The target was a nucleotidyltransferase family protein from Pseudomonadota, possibly a single domain of it.

Target sequence: MTIPQFTVDGILPPYIGDNAGGPQEGMSPYLAEPLDVVDQFGTSVRRCVILRDWLQHRAELRDIGILSGFQWLDGSFVEDKEPNDLDLVTFLFRPEGCQDAEPWNRWVGENISLLLREPVRARYKLDFFVVDMNGHPETIVDAARYWLGLFSHKRSTNQWKGMLKIRLDADDVPASELVAARLAAYEASQ

The starting design was a 64-residue minibinder: MSRRRYREILRNFLRTLREEYNLPIDEEEIEEYVEDLSEIYADSDVPFFEIFEELFEELYFGDD

Predicted complex (target, then binder):
Amino acid sequence: MTIPQFTVDGILPPYIGDNAGGPQEGMSPYLAEPLDVVDQFGTSVRRCVILRDWLQHRAELRDIGILSGFQWLDGSFVEDKEPNDLDLVTFLFRPEGCQDAEPWNRWVGENISLLLREPVRARYKLDFFVVDMNGHPETIVDAARYWLGLFSHKRSTNQWKGMLKIRLDADDVPASELVAARLAAYEASQ
Amino acid sequence: MSRRRYREILRNFLRTLREEYNLPIDEEEIEEYVEDLSEIYADSDVPFFEIFEELFEELYFGDD
């Protein structure tokens, strides 16, 4: 699973090959490993700080019982320019014991610093959104349509662009080690 | 979900918000929010995520 290179327009291509009707693995969102993301996008101090925040937030989600699902990595972070943050849509499954609405909503209210957009933005360079994968299937489809529609185009030009898909159960350790190594190298060069 | 359970969820959220963000709201103010929010939303389809986001923004950032 490889992330394609930027086009001359500084975006990920929306698909690989001659046309949009090709194999699904050749179409955005591109499934990748966290290490691939750090390798290709960890190219500046700012990007590495954002990636460190991303990986730390993923670890904290695991600590509170969010163990499965996937994320779409979107916005200007996946473009060829310096981003201010990382746009994330996280499709997650409710933790053990929270399958019903009452325990789920109580648990969310107890973990707002990791689950709500503004609390997360206050602590991390992330613009974080949740899709509840235990919700009604039609609602999930509508959310996917909304977020894909919103994030599938470069805002300034309306060009169709690619984005990334990263599993929540992926191994973050190699990615975390690479981010730390790159930040240490940047510090040493000061 | 019952009105009592609805209020318990809101109360739990507000207590968590007070503790983790050191907001100067006491139990009387919490109960006022719980009563007001329950009256507006308990019979609605508005998700708790949306209520929590709006309330956090109001209390933490001081939005009106």

The site was a mostly helical stretch of the target from Ala101 to Pro119, together with Val130 on a strand. Nonpolar residues, including Val108, Ile112, Leu115 and Leu116, lay between Glu102, Asn105 and Arg106 at one end and Arg117 and Glu118 at the other. The binder faced them mainly with its first and third helices. All structures and binding effects described here, however plausible, were computed predictions and not measurements.

Trial 1 made the replacement D43E at a binder loop aspartate that had no lasting contact with the target. With D43E, the binder was predicted to hold the target less firmly. The complex could not be modelled with confidence. The extra methylene may have disturbed the loop, but the contacts offered no explanation. The starting design remained the running best.

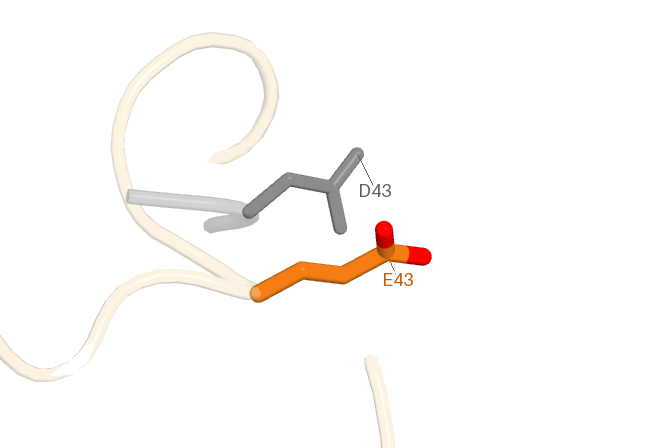
D43E, with no target residue near enough to draw; in the close-ups, the old side chain is gray, the new one orange and target residues blue. The close-ups each come from a single predicted structure, whose polar contacts are dashed; the text counts only contacts that most of the models share.

Trial 2 combined R5E and E19S in the binder's first helix. Arg5 had rested against the target's Glu102 and formed a salt bridge with it, while Glu19 made no regular target contact. By the model's reckoning, this variant was a stronger binder than the running best. Glu5 still touched Glu102, without the salt bridge, and Ser19 stayed clear of the target. The binder's Met1 picked up Ala101, while its Thr16 lost Glu110 and its Glu53 stopped packing against Arg117. The salt bridge appeared dispensable, but the contacts did not explain the gain, and neither replacement could be credited alone. Both were carried forward.

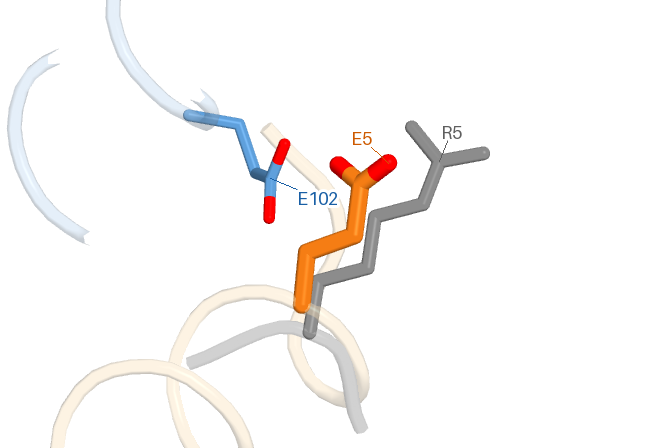
R5E beside the target's Glu102.

Trial 3 introduced L23V at a binder loop leucine with no persistent target contact. The binder bearing L23V outperformed the running best in predicted binding. Val23 did not engage the target either, but the binder's Phe13 now reached Leu116, and its Glu53 again lay against Arg117. The smaller side chain may have let the helices settle differently on the site. L23V joined the running best.

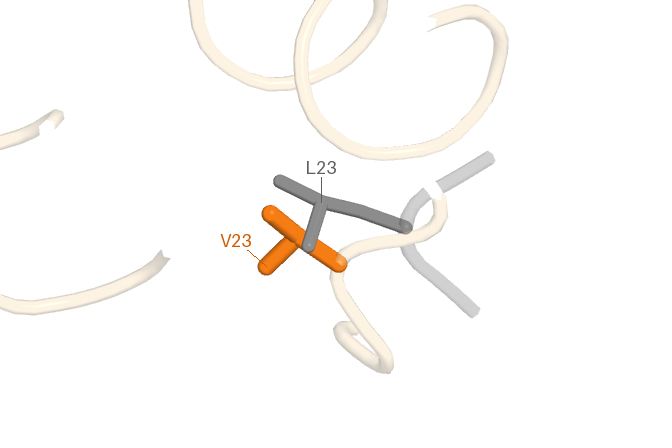
L23V, with no target residue close enough to be shown.

Trial 4 tested E53I in the binder's third helix. Glu53 had lain against the target's Leu116 and Arg117 and hydrogen-bonded to the backbone of Arg117. The E53I variant was expected to bind the target far less tightly than the running best. No reliable bound arrangement emerged. An isoleucine side chain cannot accept a hydrogen bond, so a polar anchor had probably been lost. The replacement was dropped.

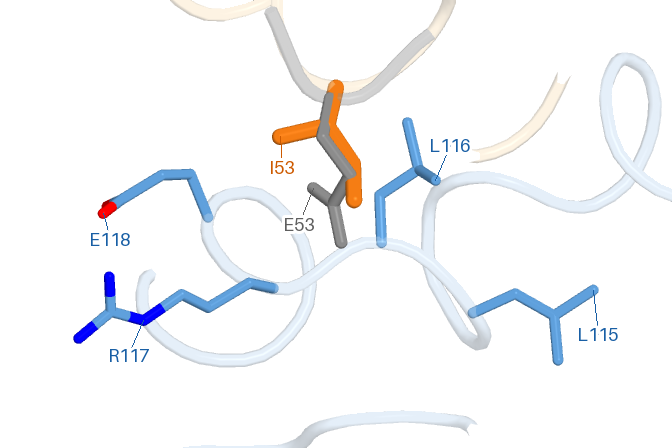
E53I among the target's Leu115, Leu116, Arg117 and Glu118.

Trial 5 paired I9W with E53M. The binder's Ile9 had touched the target's Glu102, Asn105 and Arg106, and Glu53 had its contacts with Leu116 and Arg117, including the backbone hydrogen bond. With both replacements, the binder was predicted to hold the target much less firmly. Its placement on the target was uncertain. Tryptophan might have crowded the target helix, and methionine is a poor hydrogen-bond acceptor, but the two effects could not be separated. Neither was kept.

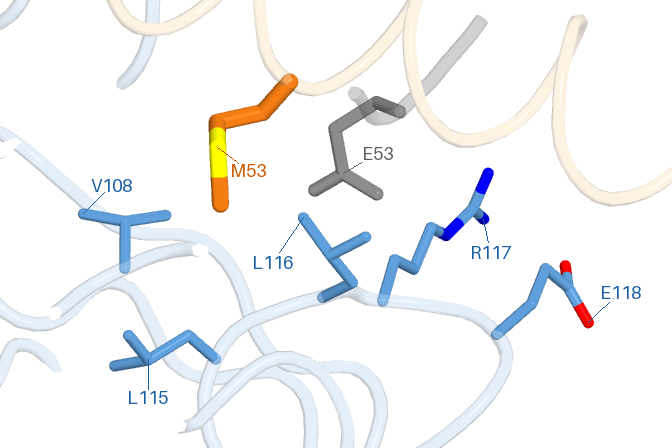
E53M with the target's Val108, Leu115, Leu116, Arg117 and Glu118.

Trial 6 made the single replacement I9L, exchanging the binder isoleucine that met the target's Glu102, Asn105 and Arg106 for its isomer. By the model's reckoning, the I9L variant was a weaker binder than the running best. Leu9 kept Asn105 and Arg106 but no longer met Glu102. Since the two side chains are alike in size and hydrophobicity, the position of the branch probably mattered for the fit. Ile9 stayed.

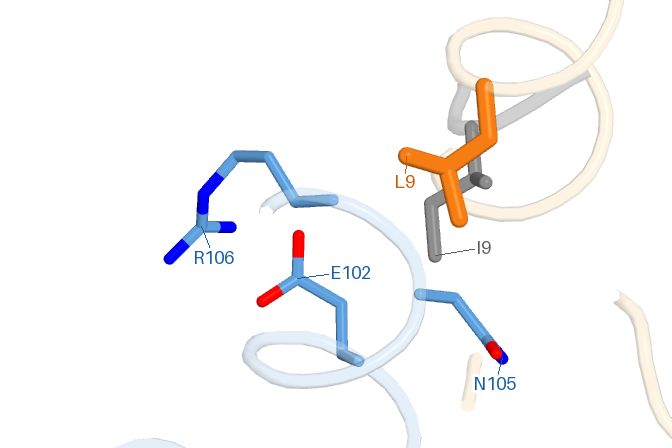
I9L facing the target's Glu102, Asn105 and Arg106.

Trial 7 tested F48H in the binder's third helix, where Phe48 had leaned on the target's Asn105. In the prediction, the binder bearing F48H underperformed the running best by a wide margin. His48 kept that contact and even added a hydrogen bond to Asn105. The bond may not have repaid the cost of shielding a polar ring from water and giving up nonpolar packing. The replacement was discarded.

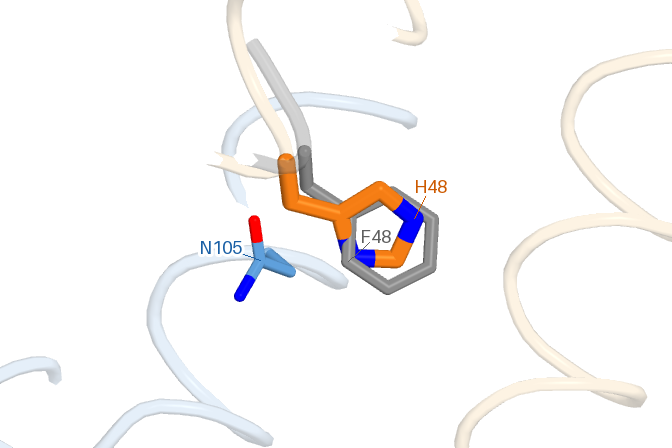
F48H next to the target's Asn105.

Trial 8 introduced E53Y at the binder glutamate that touched the target's Leu116 and hydrogen-bonded to the Arg117 backbone. The E53Y variant was expected to bind the target much less tightly than the running best. Modelling gave no dependable complex. Tyrosine can form hydrogen bonds, but its hydroxyl sits beyond a rigid ring and probably could not stand in for the carboxylate. Glu53 was retained.

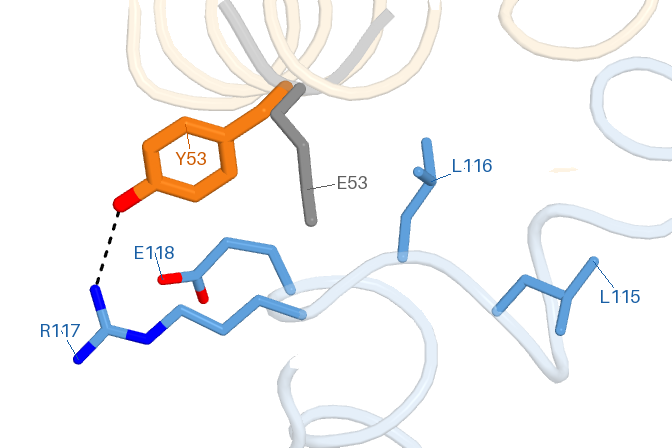
E53Y alongside the target's Leu115, Leu116, Arg117 and Glu118.

Trial 9 made F56V in the binder's third helix. The ring of Phe56 had spanned the target's Ile112, Glu118 and Pro119. With F56V, the binder was predicted to hold the target far less firmly. Val56 reached only Pro119. Elsewhere, the binder's Phe61 gained Pro119 and Ala122, Phe13 traded Leu116 for Gly109, and Ile9 lost Arg106. Valine was probably too small to fill the space, and the shifted contacts apparently did not compensate. The running best was unchanged.

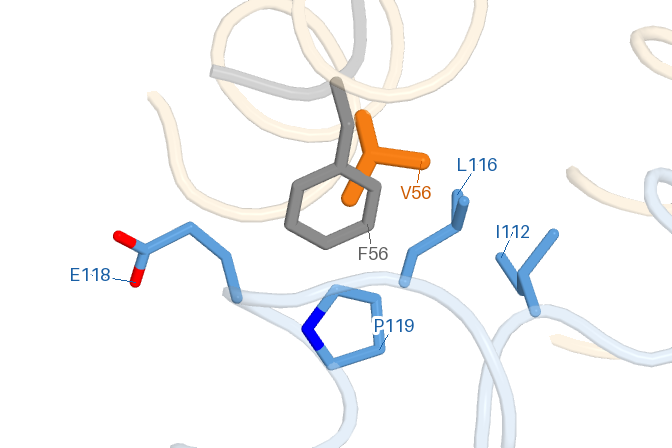
F56V with the target's Ile112, Leu116, Glu118 and Pro119.

Trial 10 combined L10I, in the binder's first helix, with D45G, in a loop. Neither original residue had been in regular contact with the target. By the model's reckoning, the variant was a weaker binder than the running best. The new residues also stayed off the target, so the contacts did not account for the loss. Isoleucine favors helices less than leucine does, and glycine loosens a backbone, so either could have unsettled the fold. Both were dropped.

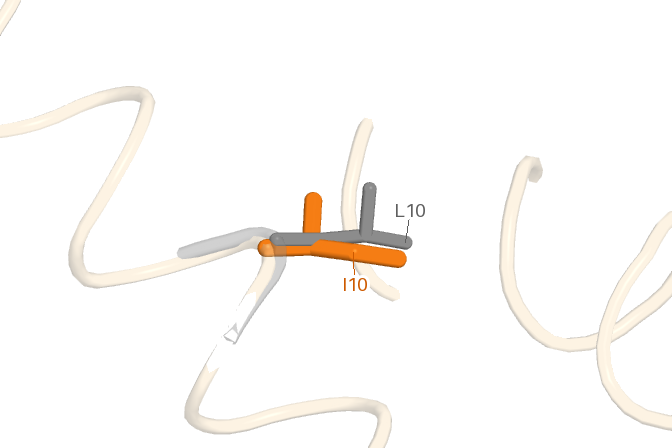
L10I, with no target residue within drawing range.

Trial 11 tested F13L in the binder's first helix, where Phe13 had lain across the target's Ile112 and Leu116. The binder bearing F13L fell far short of the running best in predicted binding. Leu13 retained only Ile112, while the binder's Ile9 lost Glu102 and its Glu57 stopped packing against Glu118. Leucine probably lacked the reach and flat face needed to cover both hydrophobic residues. Phe13 was kept.

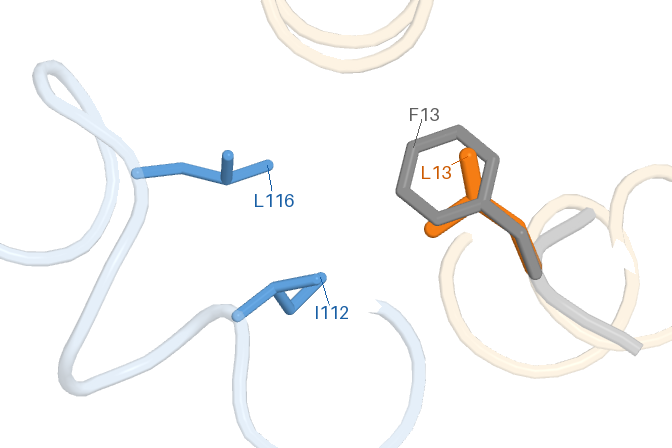
F13L opposite the target's Ile112 and Leu116.

Trial 12 introduced F48M at the binder phenylalanine that rested against the target's Asn105. The F48M variant was expected to bind the target much more tightly than the running best. Met48 still touched Asn105, and the neighboring Phe49 lost its contact with the target's Trp104, so the contacts alone did not explain the gain. Set beside the histidine result, it suggested that a flexible, nonpolar chain fitted here better than either ring. This variant became the running best.

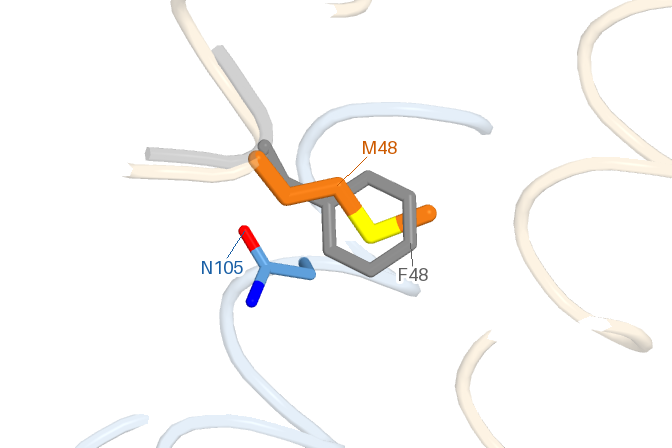
F48M beside the target's Asn105.

Trial 13 made F13Y, adding a hydroxyl to the binder ring that covered the target's Ile112 and Leu116. With F13Y, the binder was predicted to hold the target about as firmly as before. Tyr13 preserved both contacts. Unlike leucine, it kept the aromatic ring, which was probably the useful feature, and the hydroxyl brought no evident benefit. The running best retained Phe13.

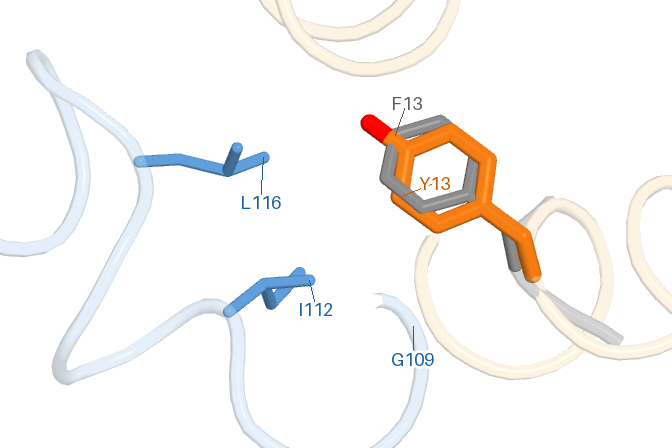
F13Y with the target's Gly109, Ile112 and Leu116.

Trial 14 tested I9D at the binder isoleucine seated against the target's Glu102, Asn105 and Arg106. By the model's reckoning, the I9D variant was a far weaker binder than the running best. Asp9 lost that packing and brought a negative charge near Glu102. The binder's Glu8 also lost its salt bridge to Arg106, Met1 lost Asn105, and Phe52 lost Gly109. Repulsion and the missing nonpolar bulk likely loosened this end of the interface together. I9D was not adopted.

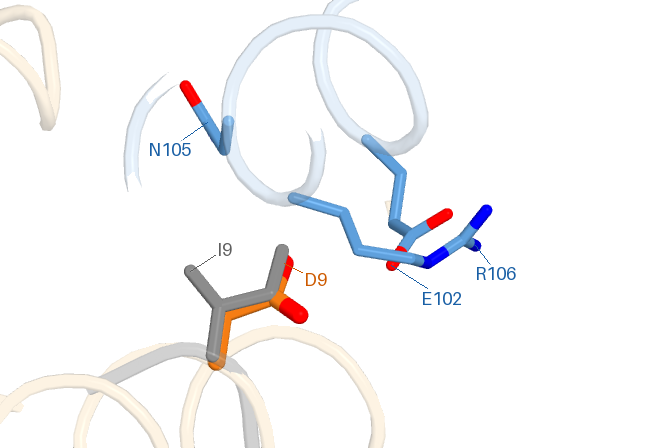
I9D near the target's Glu102, Asn105 and Arg106.

Trial 15 introduced F56L at the binder phenylalanine that met the target's Ile112, Glu118 and Pro119. The binder bearing F56L was computed to underperform the running best by a large margin. Leu56 touched Leu116 and Pro119 but missed Ile112 and Glu118, while the binder's Phe13 lost Leu116 and its Tyr21 lost Pro119. As with valine, a smaller aliphatic side chain seemed unable to replace the broad ring. Phe56 stayed.

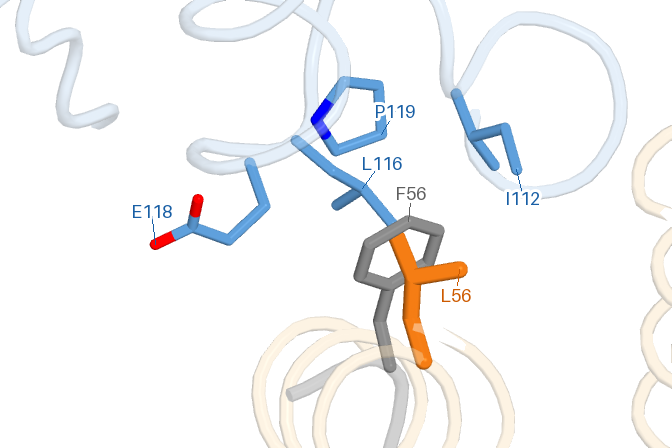
F56L among the target's Ile112, Leu116, Glu118 and Pro119.

Trial 16 paired E5Q with L17D in the binder's first helix. Glu5 had touched the target's Glu102 despite their shared negative charge, and Leu17 had only grazed Ile112. This variant was expected to bind the target far less tightly than the running best. Gln5 kept its contact with Glu102, and Asp17 had no lasting target contact. The binder's Arg18 gained Ile112, but Tyr21 lost it, Phe13 lost Leu116, and Met1 lost Asn105. A charge in place of leucine might have disrupted hydrophobic packing, although neither replacement was tested alone. Both were discarded.

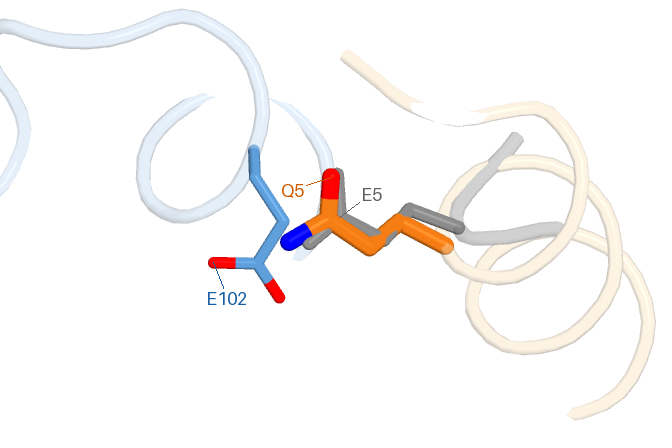
E5Q next to the target's Glu102.

Trial 17 made F49V in the binder's third helix. Phe49 had sat in a nonpolar patch formed by the target's Val108, Leu115, Leu116 and Val130. With F49V, the binder was predicted to hold the target less firmly. Val49 met only Val108, and the short side chain probably left the rest of the patch poorly covered. The replacement was not kept.

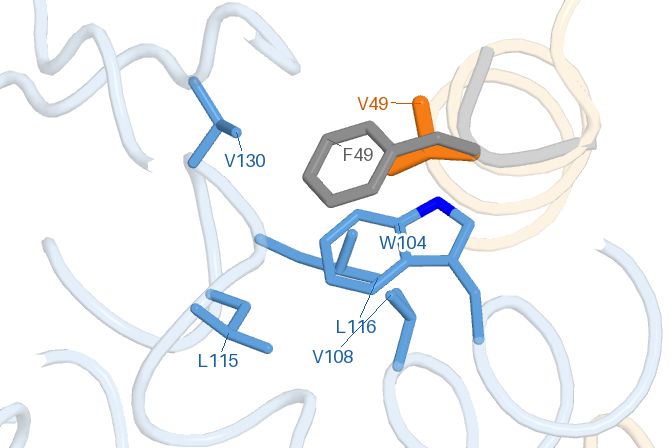
F49V with the target's Trp104, Val108, Leu115, Leu116 and Val130.

Trial 18 tested E53L. In the running best, the binder's Glu53 touched the target's Leu116 and hydrogen-bonded to the Arg117 backbone. By the model's reckoning, the E53L variant was a weaker binder than the running best. Leu53 preserved the Leu116 contact but not the hydrogen bond, again suggesting that the polar anchor mattered. The loss was milder than with isoleucine or tyrosine, although those had been tested before F48M was adopted. Glu53 remained.

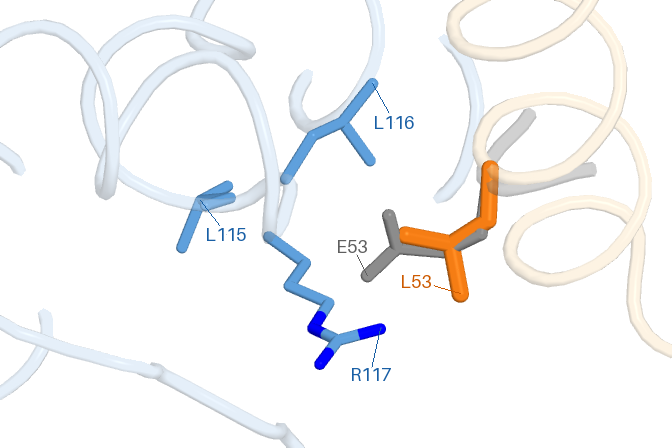
E53L beside the target's Leu115, Leu116 and Arg117.

The best design overall came from trial 12 and carried R5E, E19S, L23V and F48M. It was predicted to bind far better than the starting design, and its interface was modelled with confidence.

Final sequence: MSRREYREILRNFLRTLRSEYNVPIDEEEIEEYVEDLSEIYADSDVPMFEIFEELFEELYFGDD

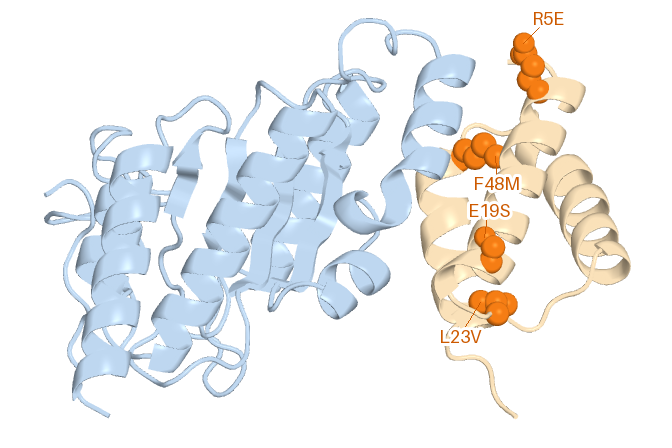
The whole final complex, with the target pale blue, the binder pale orange and the side chains that differ from the start as orange spheres.

For this target, the predictions favored broad aromatic side chains over the nonpolar middle of the site. These were phenylalanine or tyrosine at binder position 13 against Ile112 and Leu116, Phe49 against Val108, Leu115, Leu116 and Val130, and Phe56 across Ile112, Glu118 and Pro119. The binder's Phe52 and Tyr21 also covered this surface, and its Glu8 formed a salt bridge with Arg106, but none of these was varied. Near the target's Asn105, the preferred binder residues were a branched, nonpolar isoleucine at position 9 and a flexible methionine at 48. At the other end, glutamate at binder position 53, hydrogen-bonded to the Arg117 backbone, was favored over every alternative tried.

The predictions argued against smaller aliphatic residues at binder positions 13, 49 and 56, aspartate at 9, histidine at 48, and nonpolar or aromatic residues at 53. A salt bridge to the target's Glu102 did not appear necessary. Binder loops away from the target also counted, with valine favored over leucine at position 23 and aspartate over glutamate at 43.